An antibody Fv against a Holdemania massiliensis general stress protein

The surface covered by this antibody consisted of a helical stretch rich in charged side chains, flanked by strands, loops and a second helical patch. It belonged to a general stress protein from Holdemania massiliensis containing an FMN-binding split barrel domain.

Target sequence: MKVLEDKKWIQGKWIKNQECSDLELRKRMDVFTDLLQRKKTMVCSYPSPTGMIISKAVYINFVENGKEIWINTDENAEFCQYLKSNKQVTGIIFDEESVCGVMLQGQAEFEQREAYIRKSWRSELNDWYPEGMFGGDFKVIHFTIQQIKVFFDSRETYIEL

Starting Fv: VH: EVQLQQSGAELVKPGSSVKISCKTSGDDFTVDYMNWVKQSHGKSLEWIGNINPSLGYTRYNQKFKGKATLTVDKSSSTAYIQLNSLTSEDSAVYYCARNPRIDSIFYFFVMGYWGQGTTLTVSS VL: DIVMTQSPASLSASVGDTVTITCRASEFISNELTWYQQKQGGSPQLLVYAADNLADAVPSRFSGSGSGTQFSLKINRLQPEDFGTYYCQHYEQNNLAFGGGTKLEIK

Predicted complex (target, then binder):
Amino acid sequence: MKVLEDKKWIQGKWIKNQECSDLELRKRMDVFTDLLQRKKTMVCSYPSPTGMIISKAVYINFVENGKEIWINTDENAEFCQYLKSNKQVTGIIFDEESVCGVMLQGQAEFEQREAYIRKSWRSELNDWYPEGMFGGDFKVIHFTIQQIKVFFDSRETYIEL
Amino acid sequence: EVQLQQSGAELVKPGSSVKISCKTSGDDFTVDYMNWVKQSHGKSLEWIGNINPSLGYTRYNQKFKGKATLTVDKSSSTAYIQLNSLTSEDSAVYYCARNPRIDSIFYFFVMGYWGQGTTLTVSS
Amino acid sequence: DIVMTQSPASLSASVGDTVTITCRASEFISNELTWYQQKQGGSPQLLVYAADNLADAVPSRFSGSGSGTQFSLKINRLQPEDFGTYYCQHYEQNNLAFGGGTKLEIK
């Protein structure tokens, strides 16, 4: 892991820190890991064909190896069409109560492995996808996180994973 | 080196409560999660839950909700598990355990450092 | 819920032997499997995480393998300190289970 930038809000200004201590980096990673484990949704953002930024809420189906996320979308969704020719996705998870958050940046690909598609399926999805997990409308996306920006305790830390 | 020192063995009556402690030395107490694990005689290990000392977040295995309460005292670098309404089924060895060092933090339920265990005996 | 089935339940072996312990998940868990060693009278200790990554200070005679539902722990050239009980554990967000254990005894 590599800290790309670390800054703290002091008296109305963002002040860049020259170094991020091991303790502070561990706290930032705790925030990231905790949000990823307990939050069930994130907001994804991507550019439309006209250059407008589109945001959508997605459900986090599961996480693997601490930085790989599986989400789903509908075949006819604009997000799905974007992913057919683009891989870059930004996500954000925010917790209002503890006033902390993480921005996620990485690569998204369509998941094709049957075991991962089955693991992403939930019984409540029958109401949304009546033809089931292999009916053609249910699309599973494998999102690999490459970089994060953690906000916690009036401090922003940008980390390459 | 990171060390987790647990409180001593407990012999208690059914229906009572007990509080087991786990003190961290050799590392900062306020980072990483403190996990609690039960090992009954003749049975495997069971995860009870965890707590992050700095963030205050707790998680419980559904089986232990209402049975166990996890707390911390940051000033003494000590984590606690309180067990209520004790029965003979609660007799076991209880371990505290912490995640590996930062390079392994992505593996949230991986327990790299373990206390020595605390034997709880619930006897009439 | 995912059930972890270890085999064998117990195993007798001599110093210098090579042994293999297996762990099977009732459902696909990809590579999210951990191995622990518990020596008699001691606490569990981390051996392997993410199926095949050795924890710090673990001797290279230990190796983990497998993915999906079938996993193995191999111990080459058994040493006296290797006798004890071995546990597998699967993990994923909020779903965690241990195997029943494999007791490795001196022959």
């Amino acid at each position: 892991m590599k800290v790309l930038e670390d800054k703290k809000w002091i008296q109305g200004k963002w002040i860049k820190n020259q170094e991020c201590s091991d303790l502070e980096l561990r706290k930032r990673m705790d925030v990231f890991t905790d949000l990823l484990q307990r939050k069930k949704t994130m907001v994804c953002s991507y550019p439309s064909p006209t250059g407008m930024i589109i945001s959508k809420a997605v459900y986090i189906n599961f996480v693997e190896n601490g930085k790989e996320i599986w989400i789903n979308t509908d075949e006819n969704a604009e997000f799905c069409q974007y992913l057919k020719s683009n891989k870059q996705v930004t996500g954000i998870i925010f917790d209002e109560e503890s006033v902390c958050g993480v921005m996620l940046q990485g690569q998204a690909e369509f998941e094709q492995r049957e075991a991962y598609i089955r693991k992403s399926w939930r019984s409540e999805l029958n109401d949304w996808y009546p033809e089931g997990m292999f009916g053609g409308d249910f699309k599973v996306i494998h999102f690999t996180i490459q970089q994060i920006k953690v906000f916690f305790d009036s401090r922003e830390t940008y980390i390459e994973l | 080196e990171v060390q987790l020192q647990q409180s001593g063995a407990e012999l208690v009556k059914p229906g009572s409560s007990v509080k087991i402690s786990c003190k961290t030395s050799g590392d900062d107490f306020t980072v990483d999660y403190m996990n609690w694990v039960k090992q009954s005689h003749g049975k495997s290990l069971e995860w009870i839950g965890n707590i992050n000392p700095s963030l205050g977040y707790t998680r419980y295995n559904q089986k232990f909700k209402g049975k166990a309460t996890l707390t911390v005292d940051k000033s003494s670098s000590t984590a606690y598990i309180q067990l209520n309404s004790l029965t003979s089924e609660d007799s076991a060895v209880y371990y505290c355990a912490r995640n590996p060092r930062i390079d392994s933090i992505f593996y949230f339920f991986v327990m790299g450092y373990w206390g020595q265990g605390t034997t709880l005996t619930v006897s009439s | 819920d995912i059930v972890m089935t270890q085999s064998p339940a117990s195993l007798s072996a001599s110093v210098g032997d090579t042994v293999t312990i297996t762990c099977r998940a009732s459902e696909f868990i990809s590579n999210e499997l951990t191995w622990y060693q518990q020596k008699q009278g001691g606490s569990p200790q981390l051996l392997v995480y993410a199926a095949d990554n050795l924890a710090d200070a673990v001797p290279s005679r230990f190796s983990g393998s497998g993915s999906g539902t079938q996993f193995s722990l191999k111990i080459n050239r058994l040493q006296p300190e290797d006798f004890g009980t071995y546990y597998c554990q699967h993990y994923e967000q909020n779903n965690l289970a241990f195997g029943g254990g494999t007791k490795l005894e001196i022959k």

Numbering is sequential along each chain. Antibody residues carry VH or VL, and all others are the target's. At the start, VH lay along the stretch from L23 to R38, while VL reached E64, N65, A115 and Y116. Each trial was compared with the parent, the best design up to that point. All structures and binding changes described here were computed, not measured.

Trial 1. It was VH S54L with VH R101L that came first: predicted binding improved. Neither original side chain had held a steady contact. The CDR-H2 leucine now rested against K27 and F152, and the CDR-H3 leucine against R26. Lysine and arginine have long hydrocarbon stems, which may explain why leucine suited this charged surface. The two contributions could not be separated, and both substitutions were carried forward.

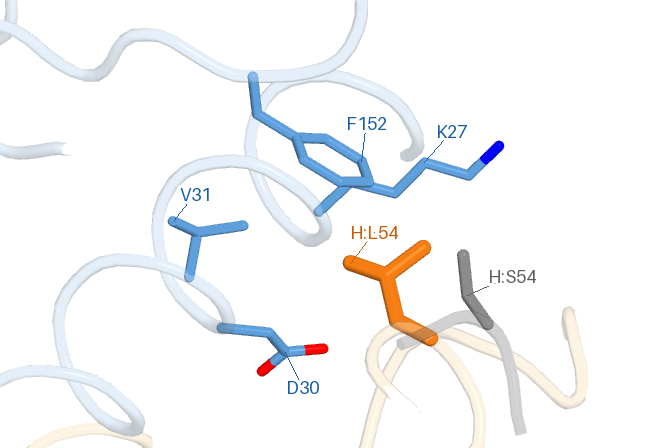
VH S54L beside K27, D30, V31 and F152, with the old side chain gray, the new one orange and target residues blue. Dashes in these pictures mark polar contacts in a single prediction; only those that persist from model to model count as bonds in the text.

Trial 2. Bearing VH Y57R and VH I102F, the antibody was predicted to bind about as strongly as the parent. In CDR-H2, arginine exchanged tyrosine's hydrogen bonds to D95 and E97 for salt bridges to D34 and D95 and a hydrogen bond to S98, but brought positive charge near R38. In CDR-H3, phenylalanine added L25 to contacts with M1 and R26. Gains and costs may have cancelled, and the parent stayed.

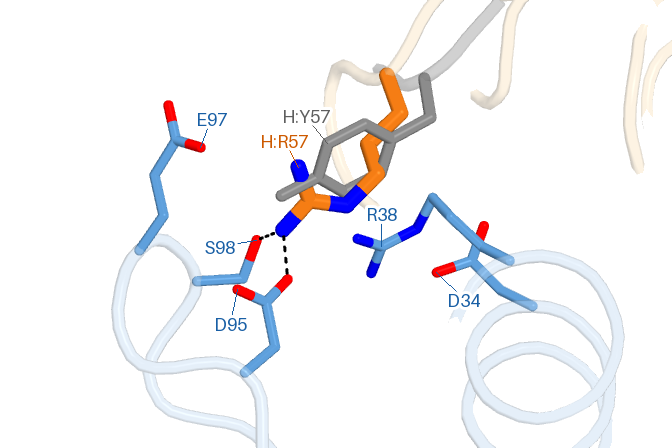
VH Y57R among D34, R38, D95, E97 and S98.

Trial 3. The affinity prediction for VH F108L showed no real departure from the parent. This CDR-H3 leucine retained T33 and Q37 but no longer reached V63 or G66, suggesting that the ring's extra reach mattered little. The substitution was not kept.

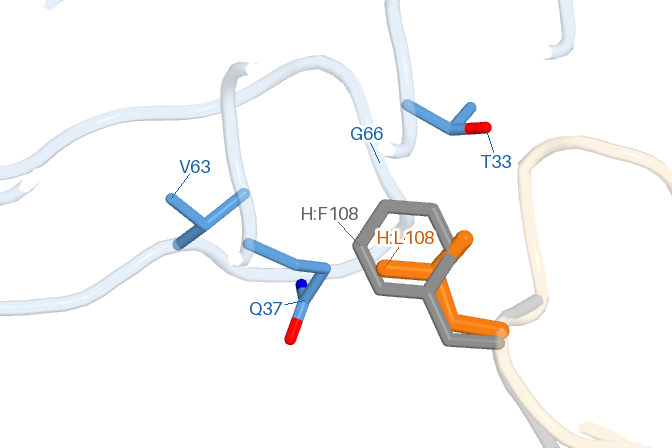
VH F108L with T33, Q37, V63 and G66.

Trial 4. The bottom line on VH I102F with VH S104L was improved predicted binding. The larger ring again extended over L25 as well as M1 and R26, a plausible hydrophobic gain. VH position 104 made no steady contact before or after, so any effect there was presumably indirect. Neither substitution was tested alone, and both entered the parent.

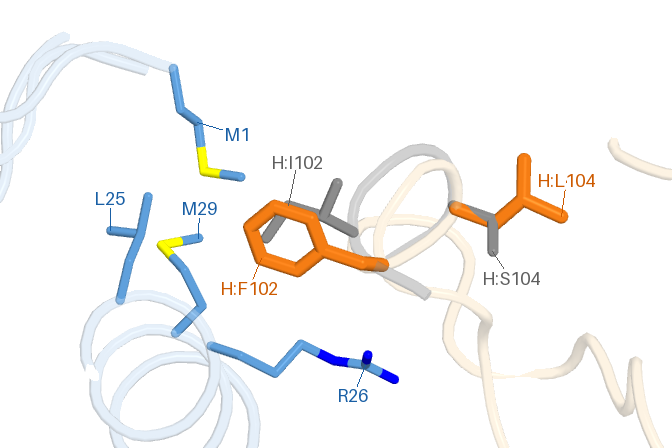
VH I102F and VH S104L, shown with M1, L25, R26 and M29.

Trial 5. For VL S30E, computed binding was lower. The CDR-L1 serine had hydrogen-bonded to E64 and Y116. Glutamate kept the Y116 bond but lost the other and set its negative charge beside E64. Repulsion was the likely cost, and serine stayed.

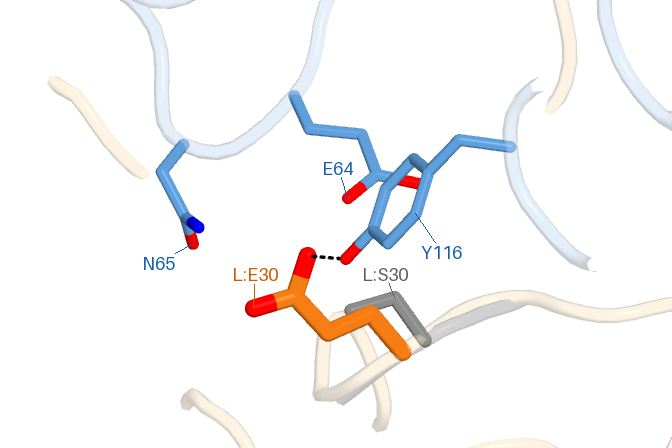
VL S30E near E64, N65 and Y116.

Trial 6. VH L55R and VH F106P together gave what was predicted to be a far poorer binder. The CDR-H2 arginine traded packing on D34 and F152 for salt bridges to D34 and D95, close to the like-charged R38. VH F106 had nestled against M1, M29, G66, K67 and L161, with a backbone hydrogen bond to G66. Proline, which has no backbone NH, lost all of this and touched only T33. Either change could have done the damage, and both were dropped.

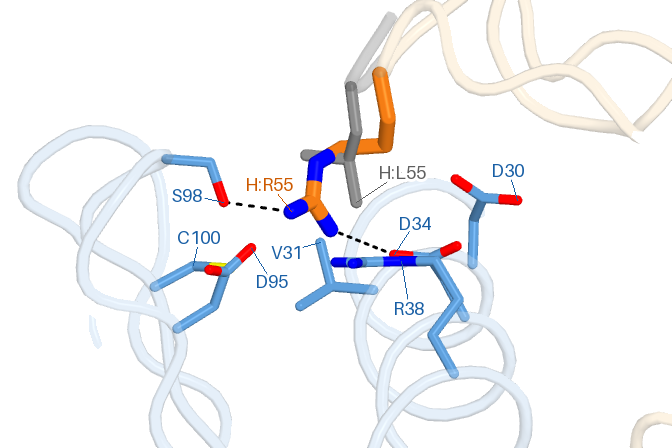
VH L55R with nearby D34, R38, D95 and S98.

Trial 7. It was VH F108D that followed: predicted binding held. Aspartate replaced packing on T33, Q37 and G66 with a hydrogen bond to Q37. With leucine also tolerated, this position apparently needed no ring. The parent was unchanged.

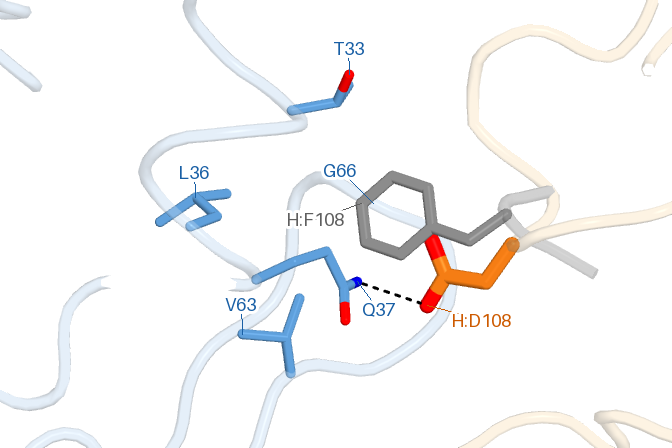
VH F108D with T33, Q37 and G66.

Trial 8. Bearing VH D28E, the antibody bound with much the same modelled strength. Both acids lay against L23 from CDR-H1, so the extra methylene preserved the charge and found no new partner. Aspartate remained.

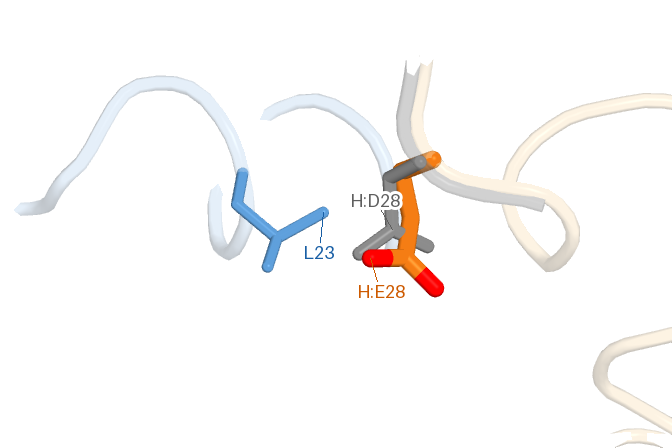
VH D28E beside L23.

Trial 9. The affinity prediction for VH F102Y with VH F106L stayed level with the parent. Tyrosine covered the same M1, L25 and R26. Leucine gave up most of the ring's contacts and sat against F32 and G66, but preserved the backbone bond to G66. The contrast with proline suggested that this bond might matter more than the ring, although both trials involved a second substitution. Neither change was adopted.

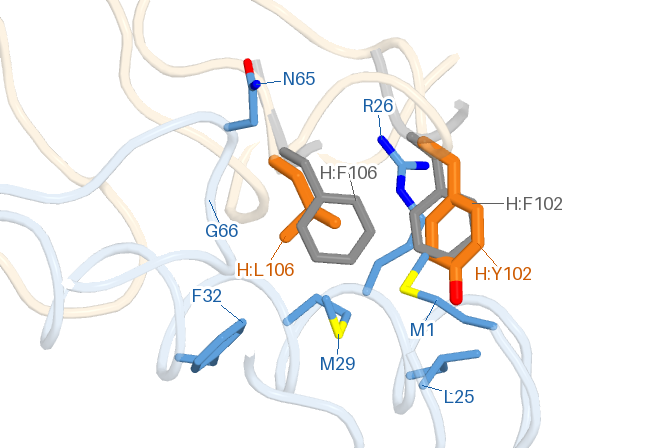
VH F106L and VH F102Y with M1, L25, R26, M29, F32 and G66.

Trial 10. The bottom line on VH L54I with VL F28Y was poorer predicted binding. Isoleucine kept K27 and F152 and added D30, while the CDR-L1 tyrosine kept A115 and Y116. Elsewhere, VL N31 lost its hydrogen bond to N65. These modest shifts did not clearly explain the decline, and the pair was set aside.

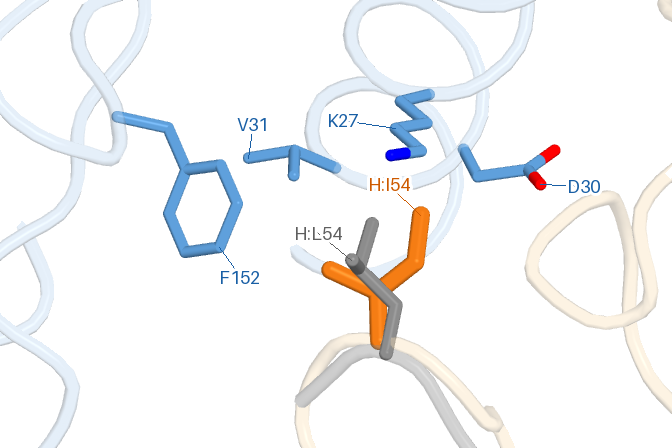
VH L54I with K27, D30, V31 and F152.

Trial 11. For VH R59Y with VH F102L, computed binding was steady. In CDR-H2, a hydrogen bond to Q37 gave way to packing on R38. Leucine maintained M1, L25 and R26 and added M29, suggesting that this patch accepted aliphatic as well as aromatic cover. The parent stood.

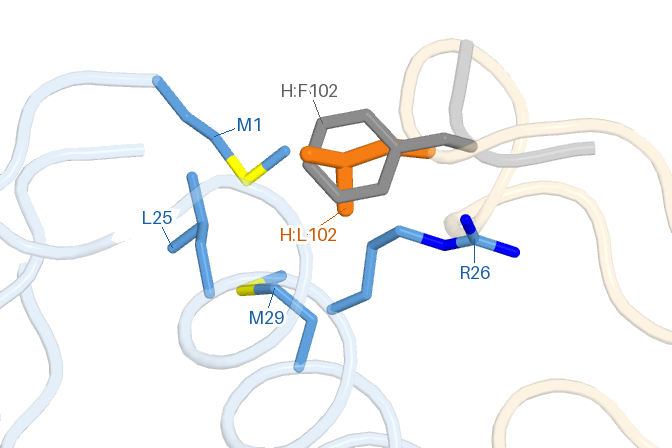
VH F102L with M1, L25, R26 and M29.

Trial 12. VH Y57N gave a binder predicted to be on par with the parent. Asparagine still touched R38 and exchanged hydrogen bonds to D95 and S98 for one to D34. A smaller polar residue thus seemed adequate, but it was not carried forward.

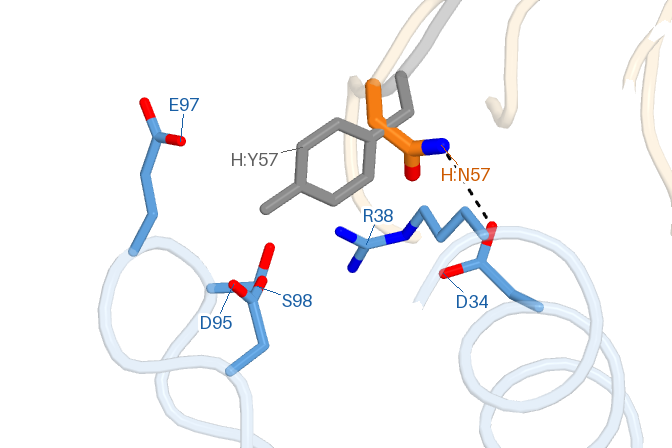
VH Y57N among D34, R38, D95 and S98.

Trial 13. It was VH L55Y with VL F28Y that came next: predicted binding worsened. The VH tyrosine retained D34 and F152, reached S98 and hydrogen-bonded to D34. However, neighbouring VH N52 lost its bond to D34, and VH Y57 its bonds to D95 and S98, perhaps through crowding. The VL tyrosine kept its packing and gained a backbone bond to K119, yet it had now featured in two declines and could not be cleared. Both were discarded.

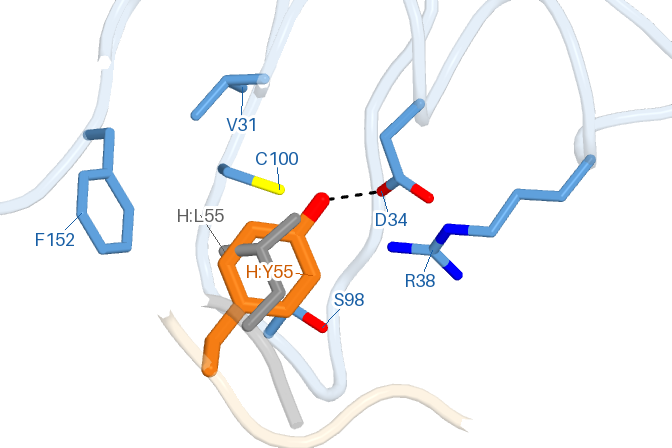
VH L55Y with D34, R38, S98 and F152.

Trial 14. Bearing VH Y33F and VH L54A, the antibody was expected to bind less strongly. Removing the CDR-H1 hydroxyl cost a hydrogen bond to D34, although the ring stayed against it. Alanine was too short to hold K27 and F152. Either loss could have accounted for the result, and the parent was retained.

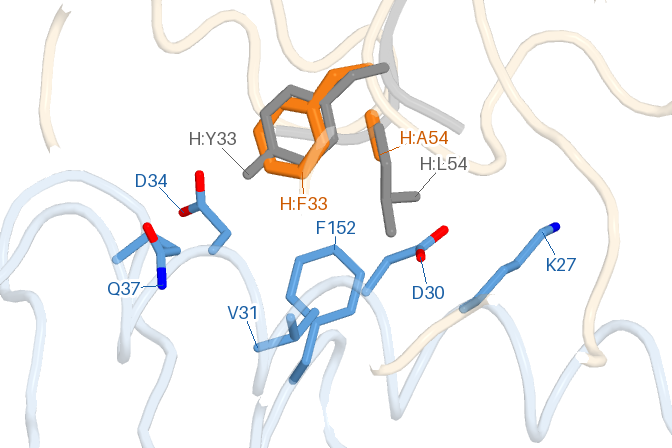
VH Y33F and VH L54A with K27, D34 and F152.

Trial 15. The affinity prediction for VH Y33F with VL F28R showed a decline. The bond to D34 vanished again. Arginine kept A115 but lost Y116, and nearby VL S30 lost its hydrogen bonds to E64 and Y116. Both the hydroxyl and the VL ring therefore looked useful, though neither was isolated. The pair was dropped.

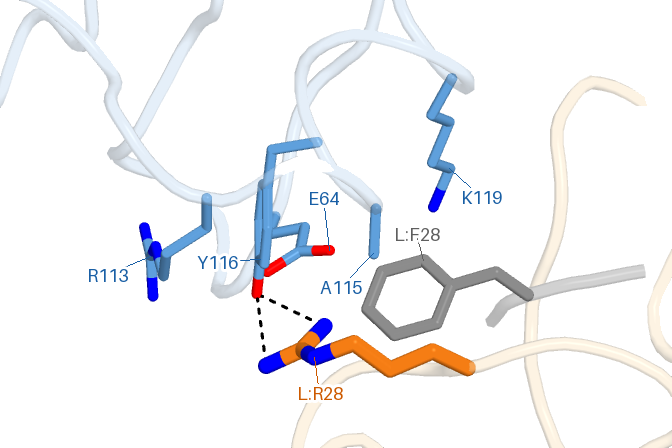
VL F28R with E64, A115, Y116 and K119.

Trial 16. The bottom line on VH V31K with VH Y57R was far poorer predicted binding. The CDR-H1 lysine still lay against R26, as valine had, but now opposed its charge. Arginine lost the bonds to D95 and S98 and sat near R38 without the salt bridges it had formed in trial 2. Two uncompensated positive pairings were a plausible cause, and neither substitution survived.

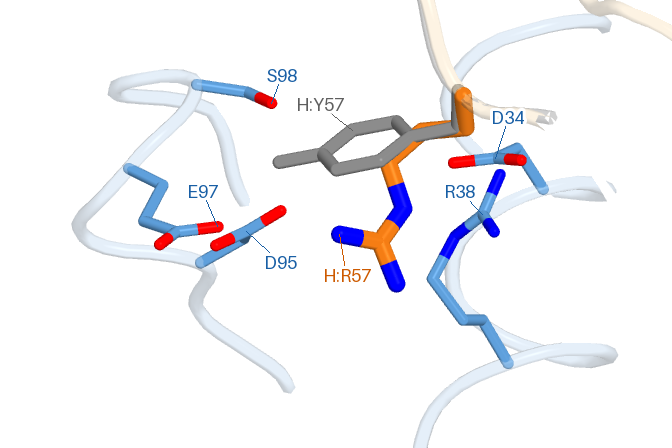
VH Y57R with D34, R38, D95 and S98.

Trial 17. For VH F109L, computed binding was higher. This CDR-H3 position had no steady target contact with either side chain. VL F28 gained a backbone bond to K119, but that had also appeared in trials without improvement. The contacts did not explain the gain, which might have reflected how the loop settled. The substitution was kept.

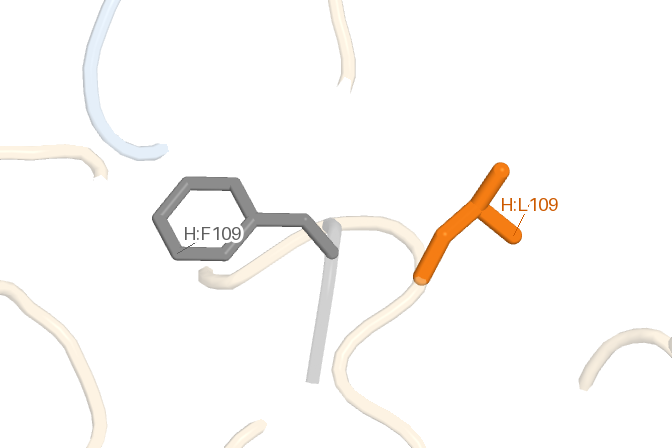
VH F109L, with no target residue close enough to be drawn.

The best design was the one from trial 17. It carried VH S54L, R101L, I102F, S104L and F109L, had a confidently modelled interface, and was predicted to bind far better than the starting antibody.

Final Fv: VH: EVQLQQSGAELVKPGSSVKISCKTSGDDFTVDYMNWVKQSHGKSLEWIGNINPLLGYTRYNQKFKGKATLTVDKSSSTAYIQLNSLTSEDSAVYYCARNPLFDLIFYFLVMGYWGQGTTLTVSS VL: DIVMTQSPASLSASVGDTVTITCRASEFISNELTWYQQKQGGSPQLLVYAADNLADAVPSRFSGSGSGTQFSLKINRLQPEDFGTYYCQHYEQNNLAFGGGTKLEIK

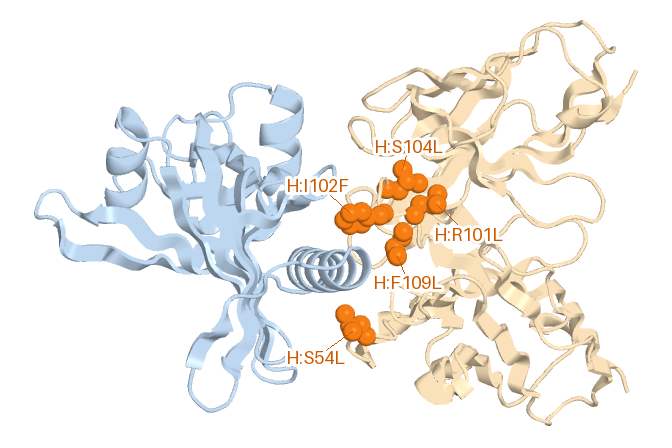
The whole final complex, with the target pale blue, the antibody pale orange and side chains that differ from the start as orange spheres.

Taken together, the predictions favored hydrophobic cover on this charged target: leucine at VH 54 and 55 around F152, and a sizeable hydrophobic side chain at VH 102 over M1, L25 and R26. The best design also held a hydroxyl at VH 33 for D34, a backbone bond from VH 106 to G66, phenylalanine at VL 28 against Y116, and a small neutral hydrogen-bonding residue at VL 30 beside E64. Leucines at VH 101, 104 and 109 accompanied the gains without steady contacts in the final model, while VH 57 and 108 tolerated some variety.

The predictions argued against negative charge beside E64. More tentatively, since these came in pairs, they disfavored uncompensated positive charge near R26 or R38, proline at VH 106, and departures from leucine at VH 54 or 55. New salt bridges offered no assurance of stronger predicted binding.